# Nanobody side chains against a DsrE/DsrF-like protein

How do you grip a surface that mixes charged side chains, small polar groups, exposed backbone and patches of hydrocarbon? Every polar group you cover gives up water and needs a partner in return. That is the problem posed by our target, a DsrE/DsrF-like family protein.

Here is the target: MSGKIAIVINSGWDQKDKVTSGLHVAKRIFDAKEENQIDAVEVFLFTGAVKLLESVPPEVDKTLTELREAGLMVGACSNQVNNWKLTDPATKYSINLEFARDAFSRYAREGYTVLTF

And here is the starting binder, a nanobody: EVQLLESGGGEVQPGGSLRLSCAASGFTGEIYMSSWYRQAPGKQREWVSTINNYGQTNYAESVKGRFTISRDNAKNTLYLQMSSLRAEDTAVYYCATQAIYEDDDGESVLAYWGQGTLVTVKP

In silico complex, binder last:
Amino acid sequence: MSGKIAIVINSGWDQKDKVTSGLHVAKRIFDAKEENQIDAVEVFLFTGAVKLLESVPPEVDKTLTELREAGLMVGACSNQVNNWKLTDPATKYSINLEFARDAFSRYAREGYTVLTF
Amino acid sequence: EVQLLESGGGEVQPGGSLRLSCAASGFTGEIYMSSWYRQAPGKQREWVSTINNYGQTNYAESVKGRFTISRDNAKNTLYLQMSSLRAEDTAVYYCATQAIYEDDDGESVLAYWGQGTLVTVKP
């Protein structure tokens, strides 16, 4: 039996420890997925985490770049990215744009364990 | 109307190679990001590879080192070069493209999918 994990990051930089912990644990789960029998790991940015794309802190820039290079899927709410005009910074990290309703419904339908930060 | 048409699928022996193509037409907006996905029989669709507007690429761990994504902007065509193919690579492969459109309400990003092309790696 294999698991699927979605790390949804809602927090912004006023709660930077939640943001950084969510991103780091996602990478660590991904790196250990064979050992821990995890089939899929995704990160989804929502609300405060999407807002970070306006001025990405260096620690977040480094980690998002590592996630892109590792092939861990990072998504973000399409409405928020578009409404806040953040498509250019989202491009830098190869962020998949998806309606939050569709992403969260897919997690439920496909049996992801969702952890929020 | 936007269309994505995959081609290049077929049967191949283990260890063989195939090159998939995805021809894009009808786009009036700027391409944001292009990707390949695949779906094996009885399995969920899984991400394979992505190329962004900066030309940066990334790959699922299961295909890293064996598959290469590229894009020819002059032909509006996305490619997936597959090598060292294995039985577990058997799947319908889909291309997907997200494009940016500007309208009266601001910027929008829309996602488009092809119909898929079958890759079968013989036992």

Numbering runs sequentially along each chain and follows no antibody scheme. All structures and binding effects here are computed rather than measured, and may be mistaken.

Let's get our bearings. In the binder's CDR1, Y32 and M33 meet the target between A90 and L97. In CDR2, N52 and Y54 sit by target T91, while N58 rests on target R68. CDR3 brings Q98 and V109 to target L97, and framework residues W47 and K64 reach target G71 and E69, respectively. Each variant makes one substitution in the running best and is compared with it.

## 1. Q56I

What Q56I produces is tighter predicted binding. The CDR2 glutamine only grazes target R68 and K92, whereas isoleucine settles against R68. Remember that arginine has a hydrocarbon stem beneath its charge, which plausibly suits a nonpolar neighbour. We carry Q56I forward.

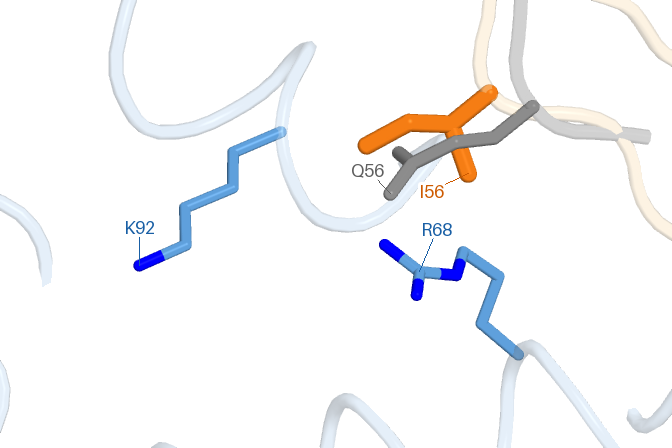
Q56I is shown with the old side chain in gray, the new one in orange, and target R68 and K92 in blue. In every panel, a dashed line is a polar contact in that particular model; a bond that most other predictions lack is treated as absent in the text.

## 2. V109I

With V109I, the binder is predicted to rank below the running best. Both valine and isoleucine at this CDR3 position lie against target L97, so the contacts don't explain the loss. Perhaps the extra carbon fits awkwardly. We keep valine.

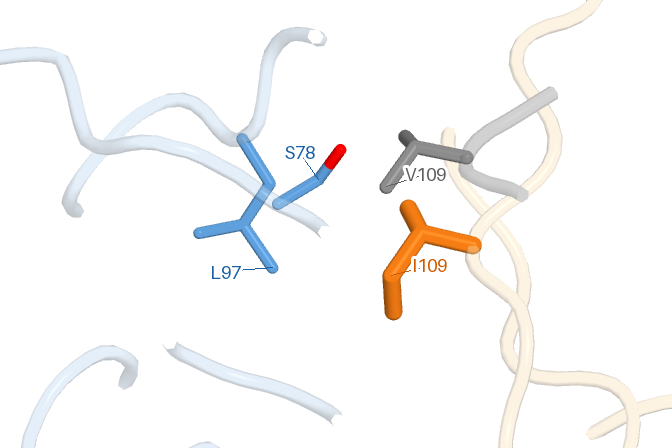
V109I is shown beside target S78 and L97.

## 3. Y32F

With Y32F installed, we expect a far inferior binder. The CDR1 tyrosine rests on target T91 and L97 and hydrogen-bonds to the backbone of I95. With phenylalanine, no reliable complex emerges. Since only the hydroxyl is removed, we can infer that its hydrogen bond matters greatly. Tyrosine stays.

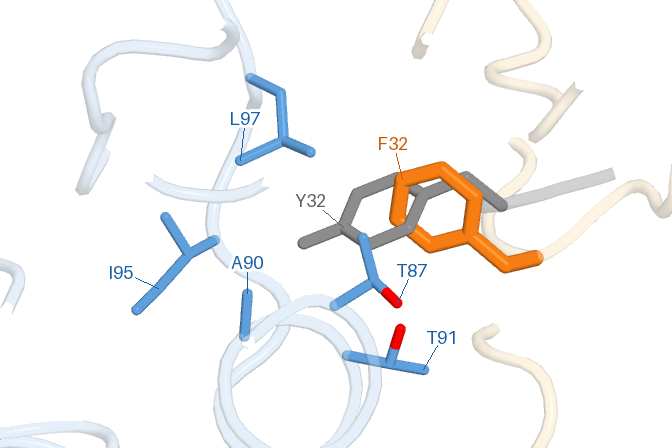
Y32F appears among target T87, A90, T91, I95 and L97.

## 4. Y59M

The binder bearing Y59M is predicted to perform much like the running best. This CDR2 tyrosine skims target A70 and G71, and methionine skims just G71. Elsewhere, binder Y32 gains contact with target A90, and binder E107 hydrogen-bonds to target T87, without evident benefit. We leave Y59M behind.

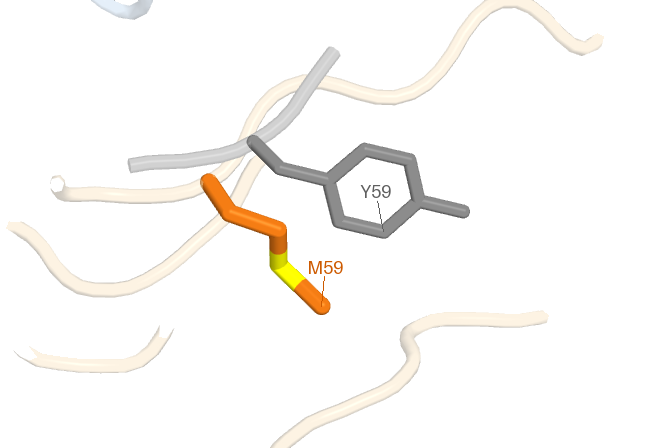
Y59M is shown with no target residue near enough to draw.

## 5. Y54W

Y54W appears inconsequential for predicted binding. Tyrosine in CDR2 lies against T91 and K92 on a target helix, and tryptophan extends that coverage to target D88. There seems to be room for a larger ring, but little reward for laying it against a carboxylate. We retain tyrosine.

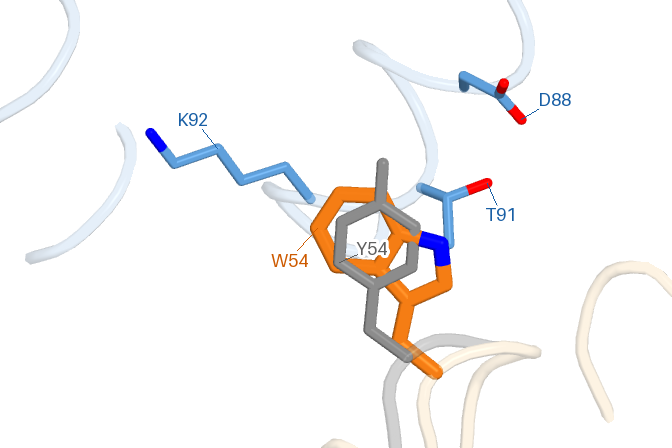
Y54W is drawn with target D88, T91 and K92.

## 6. M33V

What M33V produces is much weaker predicted binding. The CDR1 methionine lies across target S94 and N96, where a loop enters a strand. The valine variant cannot be placed with confidence. A short, branched side chain probably cannot follow methionine's path, so methionine stays.

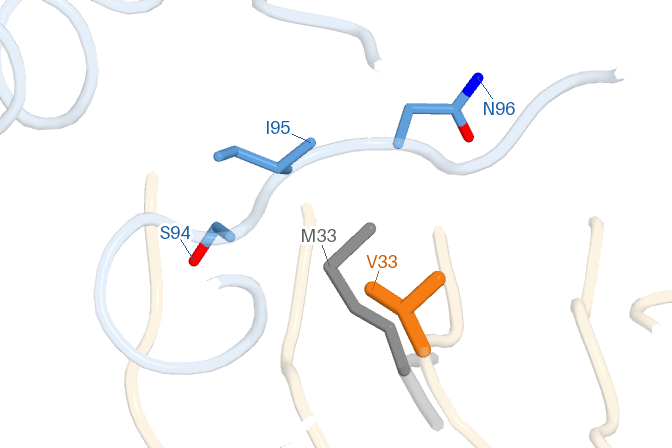
M33V is shown alongside target S94, I95 and N96.

## 7. Q98T

With Q98T, the modelled binder ranks far below the running best. Glutamine reaches from CDR3 to hydrogen-bond with the target's strand backbone at L97. With threonine, the binding arrangement becomes uncertain. Threonine can form hydrogen bonds too, but presumably lacks the reach. We keep glutamine.

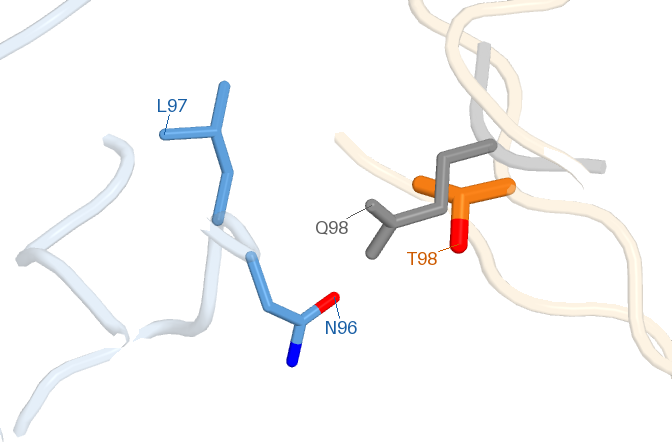
Q98T appears beside target N96 and L97.

## 8. N52P

With N52P installed, the binder is expected to prove markedly inferior. The CDR2 asparagine hydrogen-bonds to target S94 and the backbone of T91. Proline, which has no hydrogen-bond donor, merely brushes S94.

Notice that the whole binder also shifts. Its Q44 loses a hydrogen bond to target K4, while its W47 and I56 come off target G71 and R68. Lost bonds and a constrained loop could both contribute. Asparagine stays.

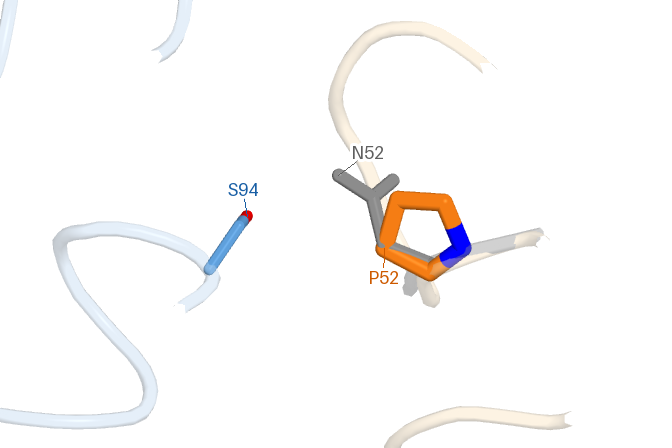
N52P is shown with target S94, the old binder overlaid on the variant's pose.

## 9. Y32P

The binder bearing Y32P is predicted to fall far short of the running best. No dependable pose is found. Proline can reproduce neither tyrosine's aromatic surface against target T91 and L97 nor its bond to the I95 backbone, and it may also distort CDR1. We discard it.

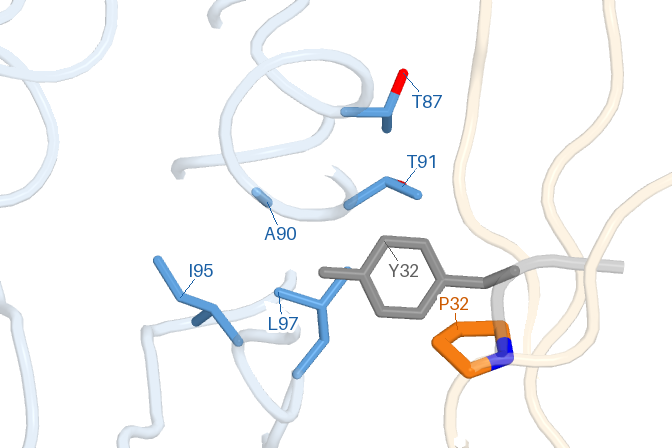
Y32P is drawn among target T87, A90, T91, I95 and L97.

## 10. N53R

N53R appears strongly beneficial to predicted binding. The CDR2 asparagine hardly reaches target T91. Arginine lies against that threonine, hydrogen-bonds to it and forms a salt bridge with target D88. Binder E107 also gains a hydrogen bond to target T87.

Length and positive charge seem to work together here, with the stem covering the helix and the tip meeting its carboxylate. We carry N53R forward alongside Q56I.

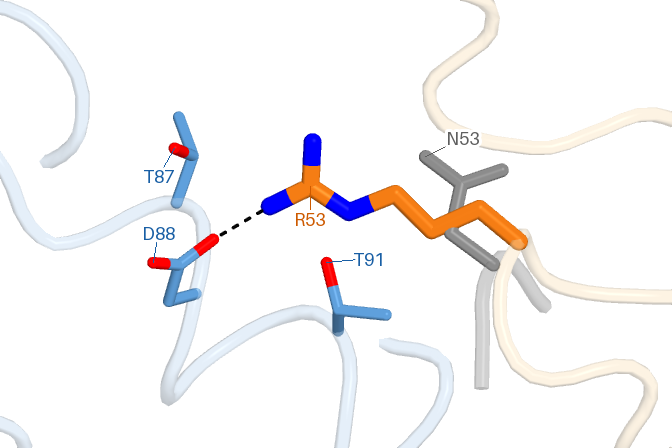
N53R is shown with target T87, D88 and T91.

## 11. M33Y

What M33Y produces is a large drop in predicted binding. Where methionine fits against target S94 and N96, tyrosine yields no trustworthy complex. Valine is smaller and tyrosine bulkier, yet both fare poorly, suggesting that methionine's slender, flexible shape is what counts. We keep it.

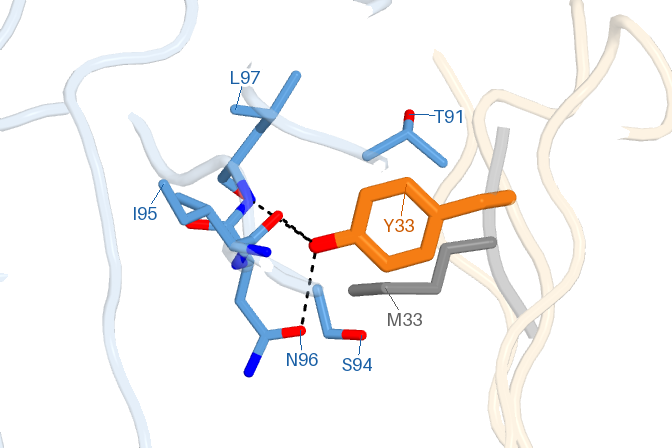
M33Y appears with target T91, S94, I95, N96 and L97.

## 12. Y59S

With Y59S, the binder is expected to rank below the running best. Serine, like tyrosine, only skirts target A70 and G71, so look farther afield. Binder Y54 loses contact with target K92, and binder E61 loses its salt bridge to target K33, although binder Q44 gains a hydrogen bond to the target's E110 backbone.

Since methionine is tolerated here, serine may simply be too small to support its surroundings. Tyrosine stays.

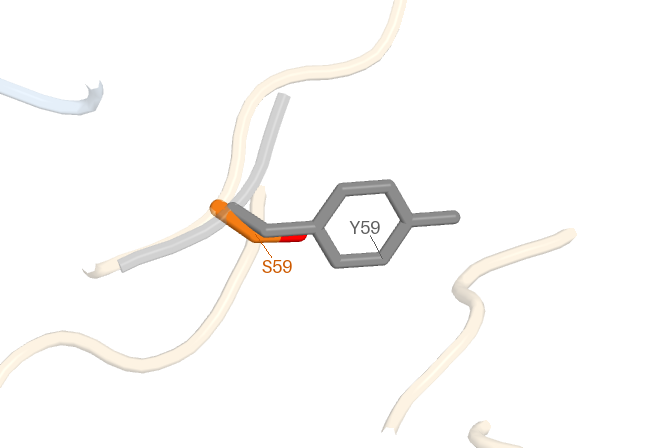
Y59S is shown without target residues, as none lies close enough.

## 13. Y32S

With Y32S installed, we expect a much poorer binder. In the running best, tyrosine contacts target T87, T91 and L97 and still bonds to the I95 backbone. The serine variant has no convincing placement. It keeps a hydroxyl, but probably holds it too far from the target, and it has no ring to pack. We set it aside.

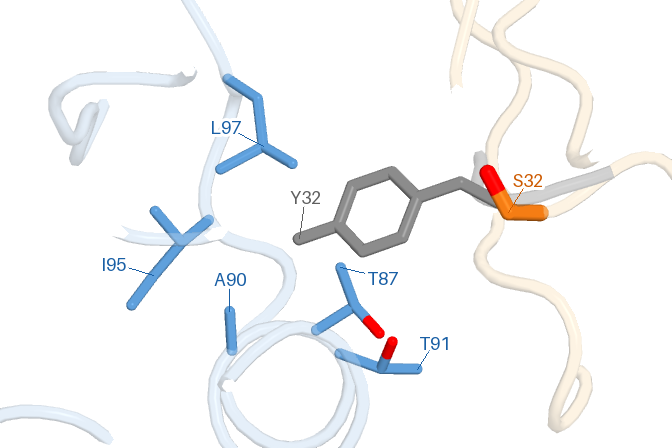
Y32S is overlaid on the earlier design's pose, with target T87, A90, T91, I95 and L97.

## 14. Y59Q

The binder bearing Y59Q is predicted to perform about as well as the running best. Glutamine remains at the fringe of target A70 and G71, and binder Q44 loses its hydrogen bond to target K4 at no apparent cost. This fits the idea that position 59 needs some size but no ring. The running best is unchanged.

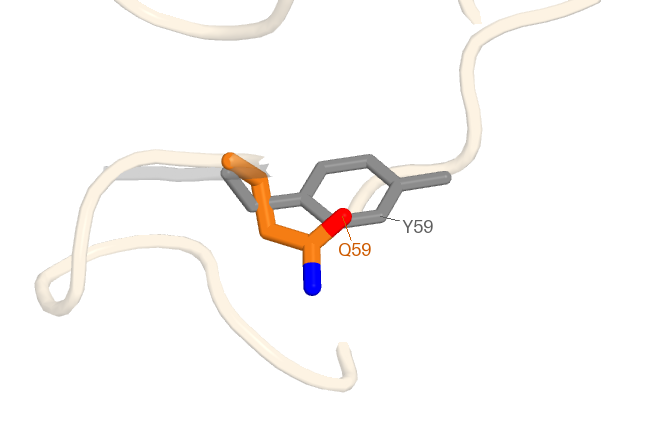
Y59Q is drawn with no target residue in range.

## 15. Y32P

Y32P, now in the design carrying N53R, appears severely detrimental to predicted binding. Tyrosine's contacts with target T87, T91 and L97 and its bond to the I95 backbone give way to an unresolved complex. The added salt bridge apparently cannot compensate, so tyrosine remains.

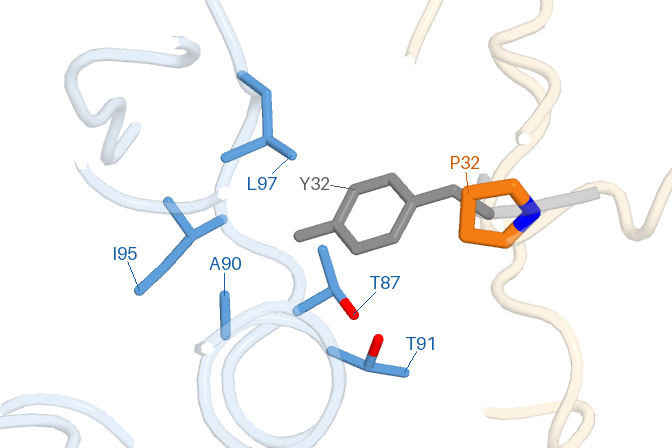
Y32P is superimposed on the earlier design's pose beside target T87, A90, T91, I95 and L97.

## 16. V109Y

What V109Y produces is far weaker computed binding. Valine now nestles against target N82 and L97, while tyrosine leaves those for target S78. Taken with the isoleucine variant, this suggests a space suited to a compact side chain, where more bulk costs more. We keep valine.

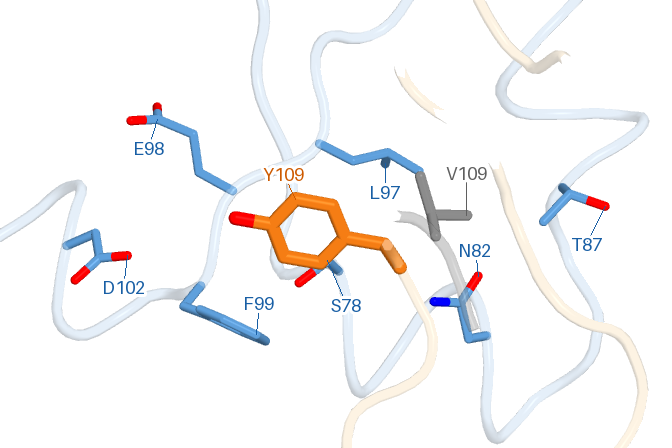
V109Y is shown among target residues including S78, N82 and L97.

## 17. N58I

With N58I, the binder is predicted to rank far beneath the running best. The CDR2 asparagine rests on target R68 and hydrogen-bonds to its backbone. Isoleucine leaves us without a credible pose. Compare binder position 56, where isoleucine is favored beside the same arginine: here it removes a hydrogen-bonding group in use, which may explain the contrast. Asparagine stays.

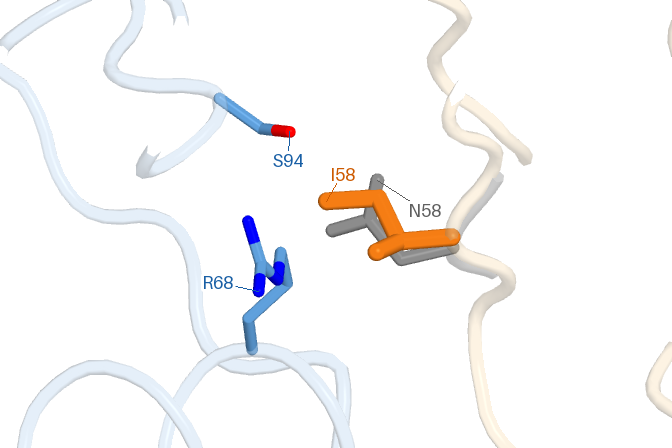
N58I appears beside target R68 and S94.

## 18. M33F

With M33F installed, the binder is expected to prove greatly inferior. Methionine's fit against target S94 and N96 is replaced by no well-defined arrangement. Phenylalanine lacks tyrosine's hydroxyl and still fares badly, again pointing to shape over hydrophobicity alone. We retain methionine.

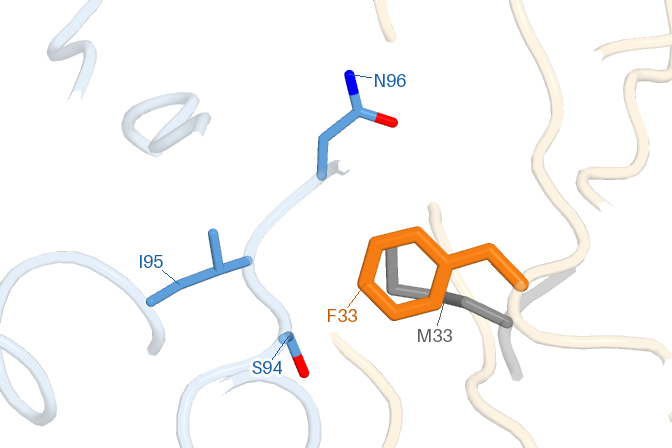
M33F is drawn with target S94, I95 and N96.

## What this target wants

The best design of the series carries Q56I and N53R. It has a confidently modelled interface and is predicted to bind far better than the start.

Here is its sequence: EVQLLESGGGEVQPGGSLRLSCAASGFTGEIYMSSWYRQAPGKQREWVSTINRYGITNYAESVKGRFTISRDNAKNTLYLQMSSLRAEDTAVYYCATQAIYEDDDGESVLAYWGQGTLVTVKP

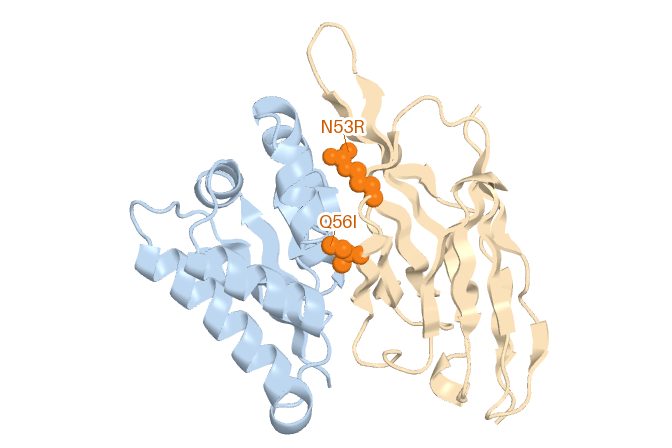
The whole final complex shows the target in pale blue, the binder in pale orange, and the Q56I and N53R side chains as orange spheres.

So what should you take home? First, the predictions favor side chains that reach the target's backbone. Binder Y32 bonds to target I95 and seems to need both its ring and its hydroxyl. The amides of binder N52, N58 and Q98 serve target T91, R68 and L97, respectively.

Second, they favor nonpolar groups of particular shapes: flexible methionine at binder position 33 across target S94 and N96, compact valine at 109 against target N82 and L97, and isoleucine at 56 on target R68. Third, they favor arginine at binder position 53, long enough to cover target T91 and pair with D88.

There is some freedom at binder position 54, which accepts tyrosine or tryptophan, and at 59, which accepts tyrosine, methionine or glutamine, though serine costs predicted binding. Elsewhere on the binder, the predictions argue against proline at 32 or 52, rings or a short branch at 33, extra bulk at 109, and giving up the side chains at 32, 52, 58 and 98 that partner the target's backbone.